# A nanobody against a Paenibacillaceae acetyltransferase

A tyrosine projects from a helix at this site, offering a binder both a flat ring to lean on and a hydroxyl for hydrogen bonding. It belongs to the target, a GNAT family N-acetyltransferase from Paenibacillaceae. All structures and outcomes described here were computed, and none was tested in the laboratory.

Target sequence: MNVTDLVRHARLVQVTRETLPEVHAMWLEAADWMKSQGINQWIASQLTLEAVDYCYSIGYMFIAKSDGESIGTFFLVKAEPDLWGDEGNQADCAYLHRLVVKRAYAGLGLGYRLLDLAAERLREQNLQVFRLDCMADSPKLNELYRKAGFTFRRRVDGDGWSANLYEKPLN

Starting nanobody (VHH): QVQLQESGGGLVQPGGSLRLSCAASGFNYPITEMRWYRQAPGEEREFVAFIRGATGETNYADSVKGRFTISRDNGKNTLYLQMNSLKPEDTAVYFCVAFVGYDAASWGQGTQVTVSS

Modelled complex:
């Protein structure tokens, strides 16, 4: 199977308690890679199995698989007032976090494919708006989201961090 | 940098009570959830209770339900665990953890609770 078929055959599998360690491993790989590139975004010591379990308990986690191979992961929540304020409680919105493509499959357009799979899942649930964020000084993620059809909403700043907020209509 | 400091542990007789505190400081985002965990010697770390930042919703492990109460102050930066009707099996090091966004932003160093006659 060629690389193009790997991307095309990708499908979502919803995470269960038995597969949480697999998600945890993907988070740690991503954090280690970011550290090796000088990107101080994900702190590996904070990416504990308990943090994965917390996200599992409050949201919907997915592993993307292609022909039996796990290639990436993300999770979705339906409310996010802590970052989005009152807008974060609007009905019919979902928020994507922890988008990871395994390093073995990097550079193949899988980031776009995972975003498409997430959008398809949200349309099946009759949701209207797909939201996400990334660090304002992460040019690859900002470019990925703009090219994926997300529109910048605003920047939010905190002590030692910043986030660009994006959204895309699902209809 | 988020920092957590537990206090209030000690030695208590069976049937007694203790109140644990966890002071949180140095966080950039609102704390989205706080939890207590405990670990007895030679055992895995065990969930005890959580309280959600936005709603105040609480949840308890079955082993402590009805005896322990998790709460936090009006400033929302200090977490409490009121432990009543203590039993020898409650003996453990108790840890608090704060979740900021979707990370376990900090773990405390733990406070020892010993229930013994």
């Amino acid at each position: 199977m060629n690389v193009t078929d790997l991307v095309r055959h990708a499908r979502l599998v919803q995470v269960t308690r038995e597969t949480l360690p697999e998600v945890h491993a993907m988070w740690l790989e991503a954090a280690d890679w970011m550290k090796s590139q000088g990107i101080n975004q994900w702190i590996a010591s904070q990416l504990t199995l308990e943090a994965v379990d917390y996200c599992y308990s409050i949201g919907y986690m997915f592993i993307a698989k292609s022909d039996g191979e796990s290639i990436g992961t993300f999770f979705l929540v339906k409310a996010e007032p802590d970052l989005w304020g009152d807008e974060g409680n609007q009905a019919d919105c979902a928020y994507l976090h922890r988008l990871v493509v395994k390093r073995a499959y990097a550079g193949l357009g899988l980031g776009y494919r995972l975003l498409d799979l997430a959008a398809e899942r949200l349309r099946e649930q009759n949701l209207q708006v797909f939201r996400l964020d990334c660090m304002a000084d992460s040019p690859k993620l900002n470019e990925l989201y703009r090219k994926a059809g997300f529109t910048f909403r605003r920047r939010v700043d905190g002590d030692g961090w910043s986030a660009n907020l994006y959204e895309k209509p699902l209809n | 940098q988020v920092q957590l400091q537990e206090s209030g542990g000690g030695l208590v007789q069976p049937g007694g009570s203790l109140r644990l505190s966890c002071a949180a400081s140095g966080f950039n985002y609102p704390i989205t959830e706080m939890r207590w965990y405990r670990q007895a010697p030679g055992e895995e770390r065990e969930f005890v209770a959580f309280i959600r930042g936005a709603t105040g919703e609480t949840n308890y492990a079955d082993s402590v339900k009805g005896r322990f109460t998790i709460s936090r102050d009006n400033g929302k930066n200090t977490l409490y665990l009121q432990m009543n009707s203590l039993k020898p099996e409650d003996t453990a090091v108790y840890f608090c953890v704060a979740f900021v966004g979707y990370d376990a932003a900090s773990w405390g160093q733990g406070t020892q609770v010993t229930v013994s006659s």

Numbering runs sequentially along each chain and follows no antibody scheme. The tyrosine is target Y54, which the starting binder met with T32, E33 and F99. Binder CDR1 also reached target D82, D159 and W161, while in CDR3, Y102 lay against target C55, I58, F75, E80 and H97. Each variant was built on the current lead, the best design up to that point, and compared with it.

## The binder loops at target W161 and R98

The first variant combined Y29G in CDR1 with D103G in CDR3, and predicted binding was improved. Binder Y29 had rested against target W161, whereas glycine made a backbone hydrogen bond to it. Position 103 gave up its salt bridge with target R98 and kept only glancing contacts. Elsewhere, binder P30, T32 and A54 settled against target W161, D82 and P81 respectively, while contacts with target D159, D53 and E50 were lost. Removing bulk may have let the loops reseat, though neither substitution can be credited alone. This became the current lead.

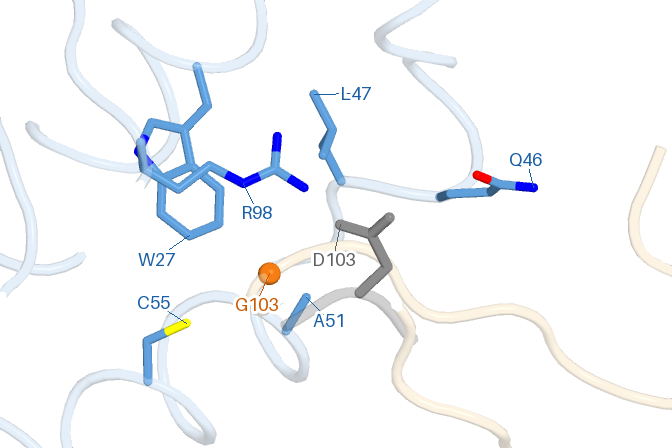
D103G near target Q46, L47, A51 and R98, with the old side chain gray, the new one orange and target residues blue. Each close-up shows one of several predicted models, with close polar atoms joined by dashes; the text follows the consensus of the predictions, so the two can differ.

F27L and N28T together ranked higher and were carried forward. Before and after, binder position 27 only grazed target D159, G160 and W161, and position 28 only grazed W161. Binder Y102 lost a contact with target Y54, so the contacts do not explain the gain.

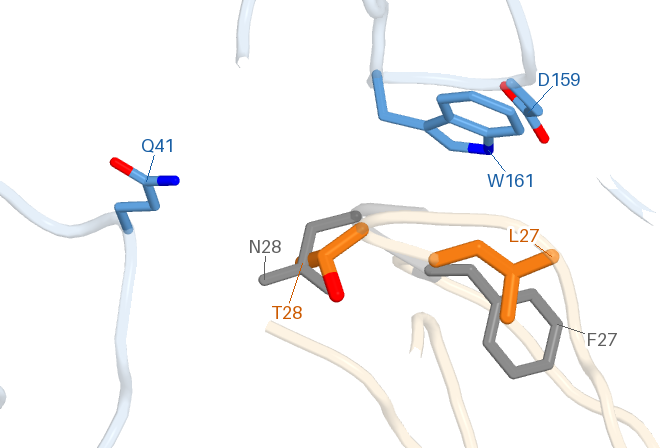
F27L and N28T with target Q41, D159 and W161.

## CDR1 and CDR2 along target P81 to L83

With A54D in CDR2 and A104V in CDR3, predicted binding was essentially unchanged. Binder D54 kept alanine's contact with target P81 and its backbone hydrogen bond to D82, but placed a negative charge near that aspartate. Binder V104 rested against target Q46, which alanine had only brushed. A small penalty and a small gain may have cancelled, or neither mattered much. The current lead stayed.

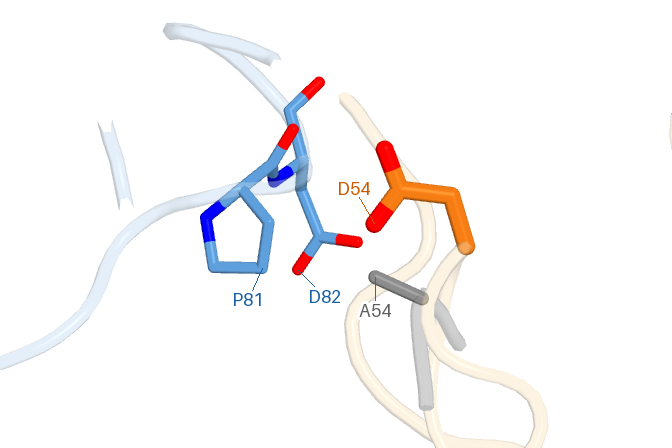
A54D beside target P81 and D82.

The variant carrying I31F and G53L ranked far lower. Binder I31 and G53 had each been in marginal contact with target D82, and the variant could not be placed on the target with confidence. Extra bulk may have disturbed the loops, but there were no reliable contacts to show which substitution was responsible.

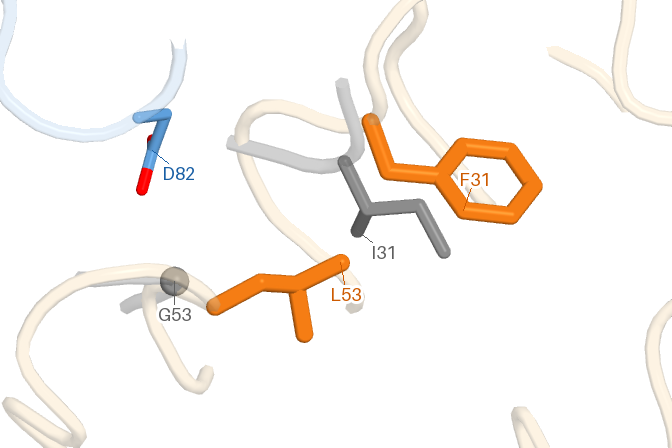
I31F and G53L with target D82.

G29M, tried alone, was predicted to bind more weakly. Methionine lay against target W161, but the backbone hydrogen bond made by binder G29 disappeared. This suggests that a close main-chain approach was worth more here than a hydrophobic side chain on the tryptophan.

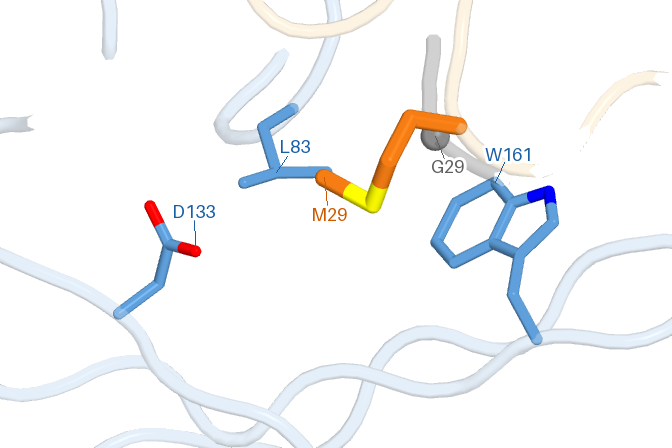
G29M among target L83, D133 and W161.

T28R with P30L also ranked worse. Binder R28 merely skimmed target G160 and W161, and L30 touched the same D82, L83 and W161 as proline had. The contacts give no clear cause, although proline restricts the backbone and may have helped hold CDR1 in shape.

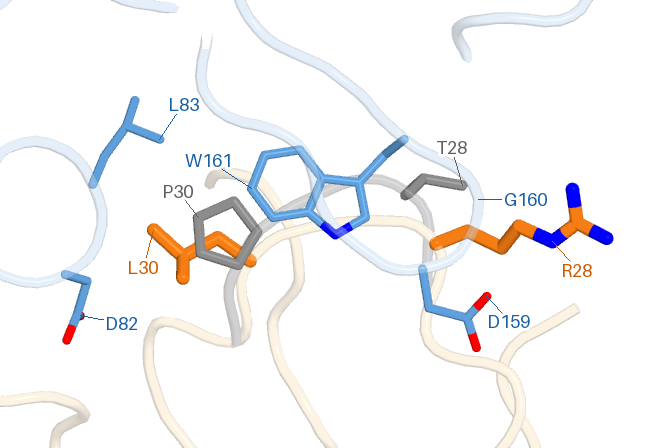
P30L and T28R near target D82, L83, D159 and W161.

## CDR1 and CDR3 around target Y54 and E80

Predicted binding was reduced by G29R and Y102K. Binder R29 formed a salt bridge with target D133 in place of glycine's hydrogen bond to W161. Binder K102 formed another with target E80 and still reached I58, F75, V77 and H97, while binder V2 gained contact with target Q46. The new charge pairs apparently did not repay the loss of the glycine, the aromatic ring or both. Salt bridges often yield little, because the charged groups must shed water to form them.

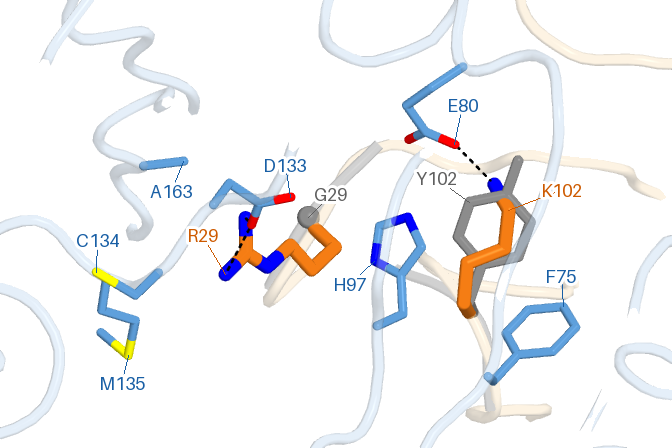
Y102K and G29R with target F75, E80, H97 and D133.

A variant with I31P and G101S ranked far worse. Binder I31 had lightly touched target D82, and G101 had lightly touched R98, but the new model gave no trustworthy arrangement of the complex. Either substitution could have altered its loop's backbone, and their effects cannot be separated.

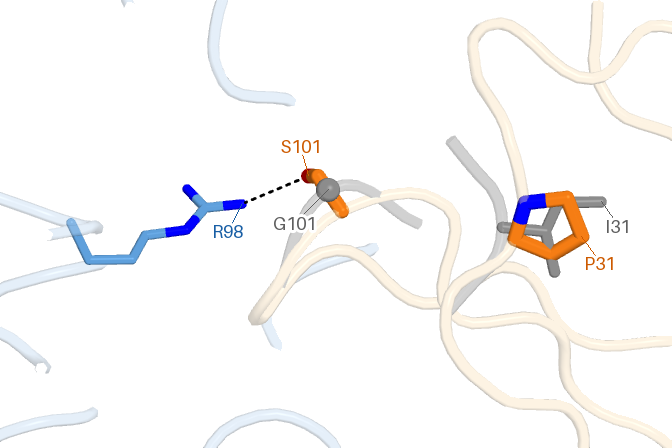
G101S and I31P with target R98.

On its own, R35H was predicted to bind worse. Binder R35 had only grazed target Y54, and histidine made no consistent target contact. CDR3 changed too: binder Y102 lost target V77, and the backbone hydrogen bond with target Q46 moved from binder A105 to A104. The arginine may therefore have mattered indirectly, by supporting neighboring residues.

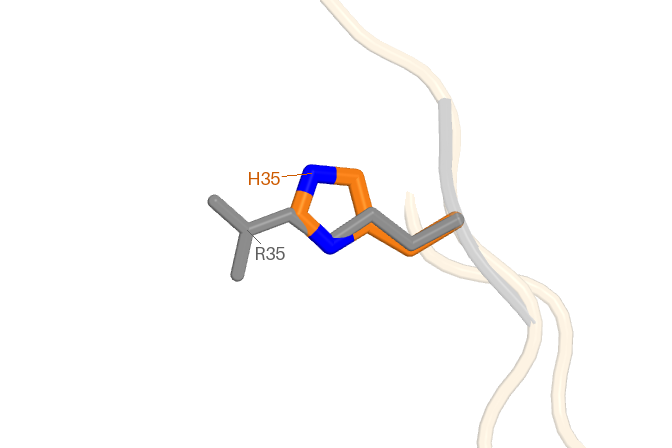
R35H, with the old binder laid onto the new pose and no target residue close enough to draw.

A54V left predicted binding about the same, and the current lead was retained. Like alanine, binder V54 sat against target P81 and D82 and hydrogen-bonded to D82 through its backbone. Aspartate had kept that bond too, suggesting that the main chain did the important work at this position.

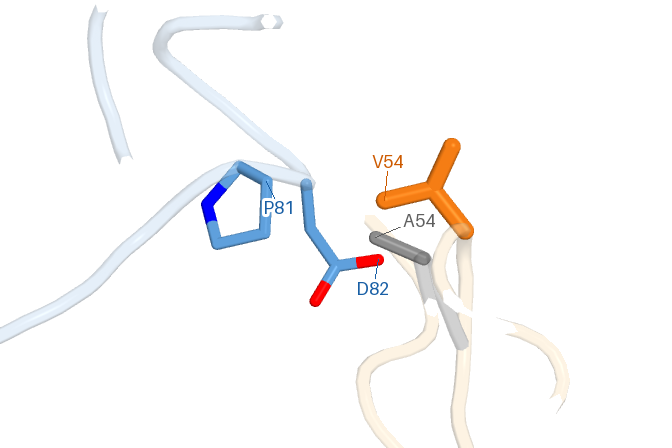
A54V beside target P81 and D82.

The pair G53K and Y102R ranked lower. Binder K53, like glycine, hardly reached target D82, and the neighboring A54 lost its backbone hydrogen bond to that residue. Binder R102 gained a salt bridge with target E80 and a hydrogen bond to Y54, but lost contact with V77. As with lysine, a positive charge may have been a poor exchange for a ring on this partly hydrophobic surface, though the CDR2 substitution could also account for the decline.

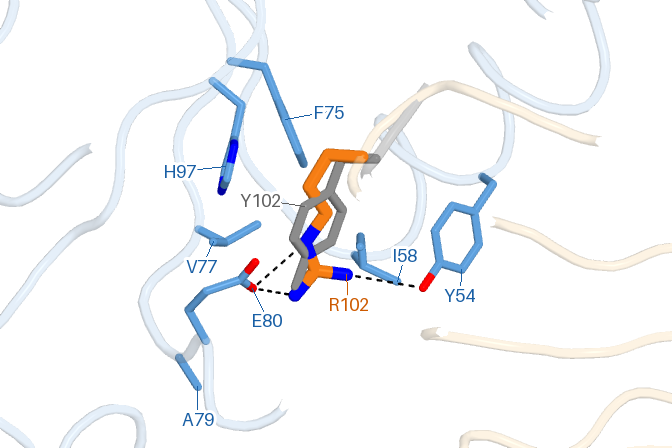
Y102R among target Y54, I58, F75, V77, E80 and H97.

L27F with F99V was predicted to bind much more weakly. Restoring binder F27 left the same faint contacts with target D159, G160 and W161. Binder F99 had spanned target A51 and Y54, whereas the shorter valine reached only Y54. Binder T32 also lost its hydrogen bond to Y54, and the backbone bond with target Q46 again moved from binder A105 to A104. Poorer coverage of the helix is a plausible cause, but F99V was not tested alone.

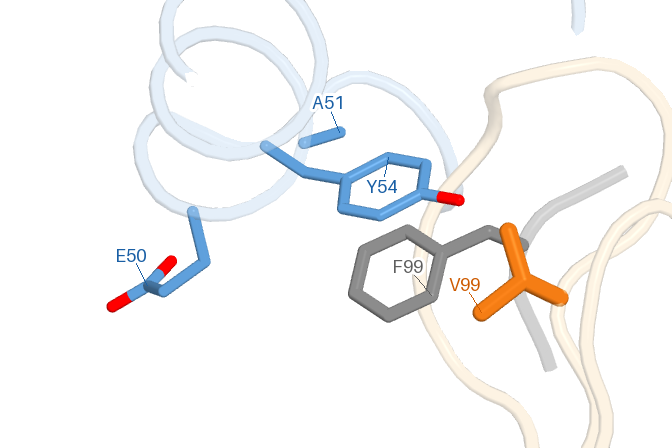
F99V facing target E50, A51 and Y54.

Combining G29H with T32M reduced predicted binding. Binder H29 only brushed target L83 and W161, without glycine's backbone hydrogen bond. Binder M32 lay against target Y54 and D82 but could not replace threonine's hydrogen bond to Y54. Either loss could have contributed.

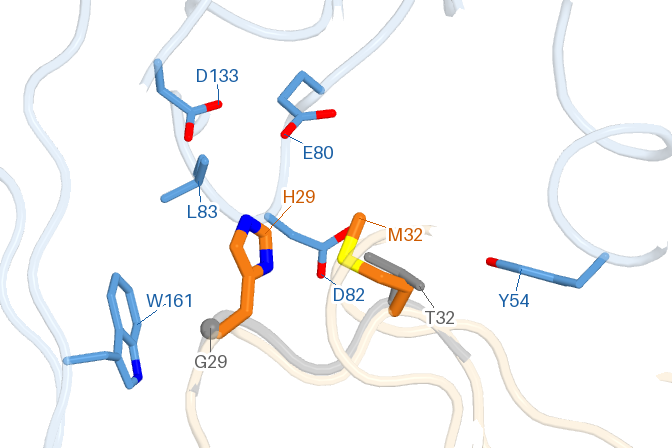
T32M and G29H with target Y54, D82, L83 and W161.

## From target Q46 across to W161

The single substitution A104I was predicted to bind more tightly and became the current lead. Alanine had made only slight contact with target Q46, L47, A51 and R98, whereas isoleucine pressed against Q46. Binder Q1 also came to rest on Q46, while binder S106 lost its hydrogen bond to it. A larger aliphatic group probably covered the glutamine better. Valine had reached Q46 earlier without a net gain, but it was shorter and had been paired with A54D.

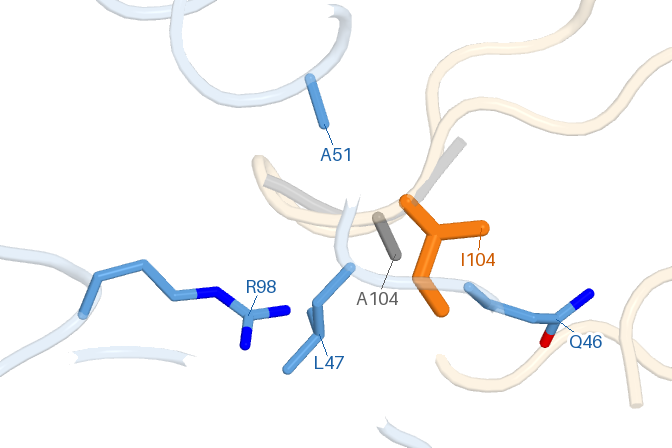
A104I near target Q46, L47, A51 and R98.

G29A and P30I together ranked far lower. Binder A29 lost the hydrogen bond to target W161 and found no stable contact. Binder I30 kept target D82 but lost L83 and W161. Binder Q1 and A54 also lost their contacts with target Q46 and P81 respectively. The glycine-proline pair seems to have shaped CDR1 for this surface, although the damage cannot be assigned to either substitution.

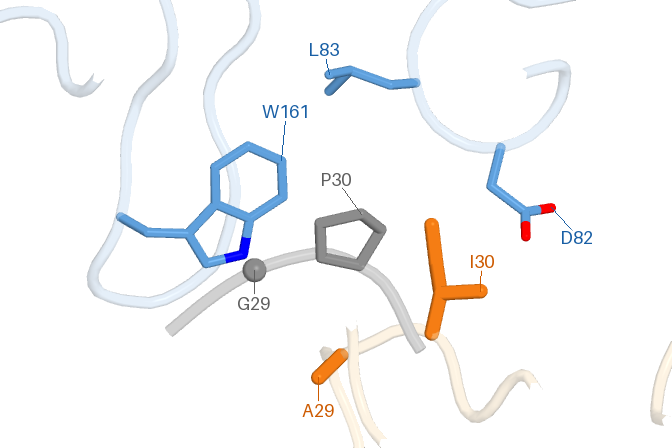
P30I and G29A beside target D82, L83 and W161.

With T32H and G101N, the design ranked better, and both were carried forward. Binder T32 had hydrogen-bonded to target Y54. Histidine instead lay against Y54 and D82 and hydrogen-bonded to D82, combining a flat ring with a polar bond that methionine had not offered. Binder N101 kept the backbone hydrogen bond that glycine made to target R98 in the current lead. The visible change was thus at position 32, but the credit belongs to the pair.

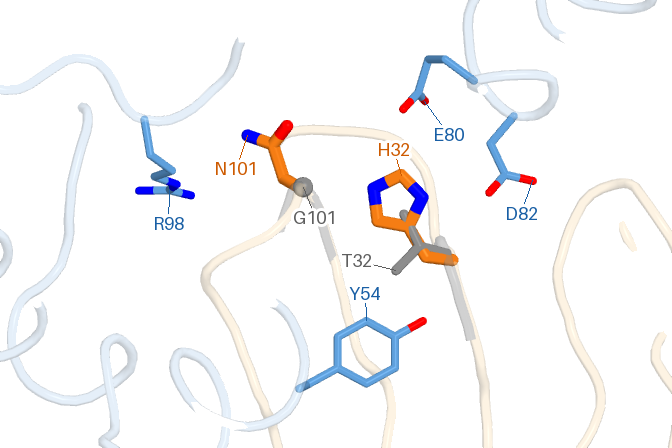
T32H and G101N with target Y54, E80, D82 and R98.

Y102W alone improved predicted binding and gave a new current lead. Binder W102 kept tyrosine's contacts with target C55, I58, F75, V77, E80 and H97, along with the hydrogen bond to E80 and the backbone bond to R98. It added contact with target Y54 and a hydrogen bond to H97. Binder F99 also gained target E50, and binder A105 formed a backbone hydrogen bond with target Q46. The broad indole probably filled this surface better than tyrosine, lysine or arginine while still serving its polar groups.

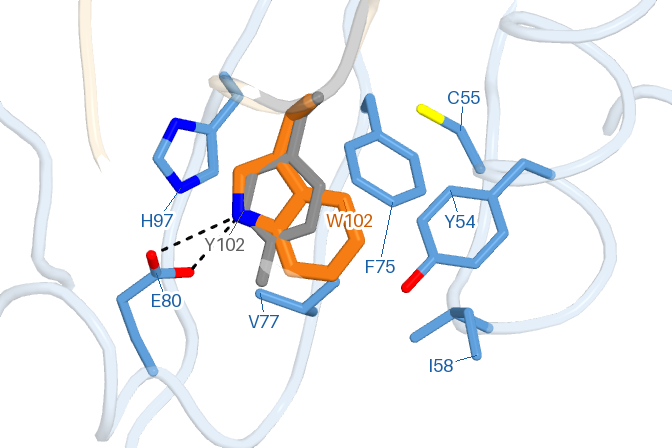
Y102W among target Y54, C55, I58, F75, V77, E80 and H97.

R35F was predicted to bind far worse. Phenylalanine, like binder R35, scarcely reached target Y54, and binder H32 lost its contact with that tyrosine. These changes hardly explain so large a drop. Since histidine had also ranked lower here, the long, flexible arginine may have had a supporting role that neither ring could fill.

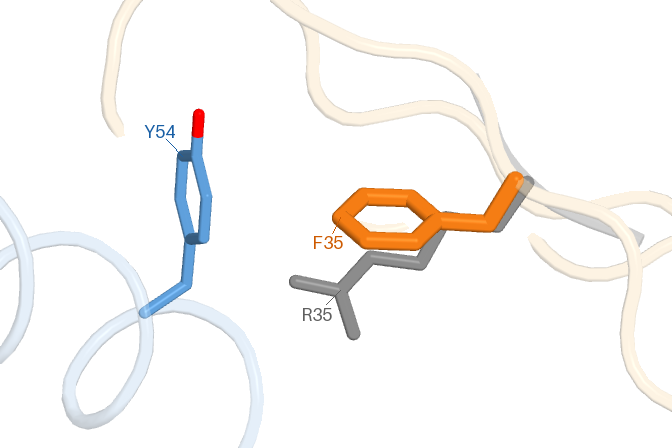
R35F near target Y54.

## The whole interface

The best design overall was the one completed by Y102W, which also carried F27L, N28T, Y29G, T32H, G101N, D103G and A104I. It ranked far higher than the starting nanobody, and its interface was modelled with confidence.

Best design: QVQLQESGGGLVQPGGSLRLSCAASGLTGPIHEMRWYRQAPGEEREFVAFIRGATGETNYADSVKGRFTISRDNGKNTLYLQMNSLKPEDTAVYFCVAFVNWGIASWGQGTQVTVSS

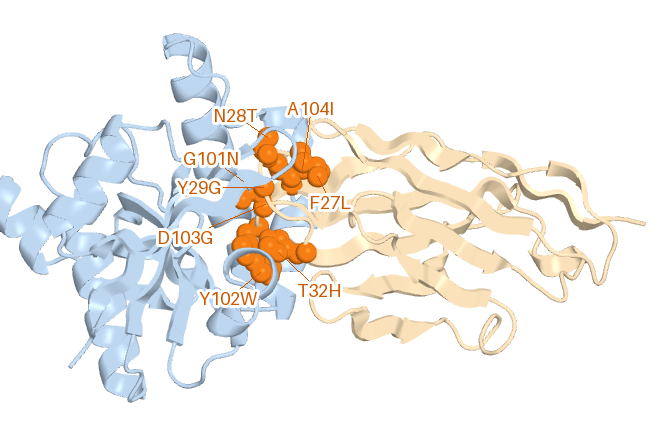
The whole final complex, with the target pale blue, the binder pale orange and side chains that differ from the start shown as orange spheres.

The predictions favored a large aromatic residue at binder position 102, with tryptophan the best of those tried, covering target Y54, C55, I58, F75 and V77 and hydrogen-bonding to E80 and H97. They favored surrounding target Y54 with binder H32, E33 and F99, the histidine also bonding to target D82. At target Q46, they preferred the aliphatic bulk of binder I104, beside a backbone bond from A105. Binder W107 completed this side against target E50.

Elsewhere, the predictions favored main-chain fit. Binder G29 bonded to target W161, with P30 resting on D82, L83 and W161, while binder positions 54 and 101 used their backbones to bond to target D82 and R98. Alanine and valine served about equally at binder position 54.

On the binder, the predictions argued against adding a side chain at position 29 or replacing R35 with a ring. More tentatively, because these substitutions came in pairs, they also disfavored replacing P30 or I31, enlarging G53, shrinking F99, and trading the aromatic ring at position 102 for a positive charge.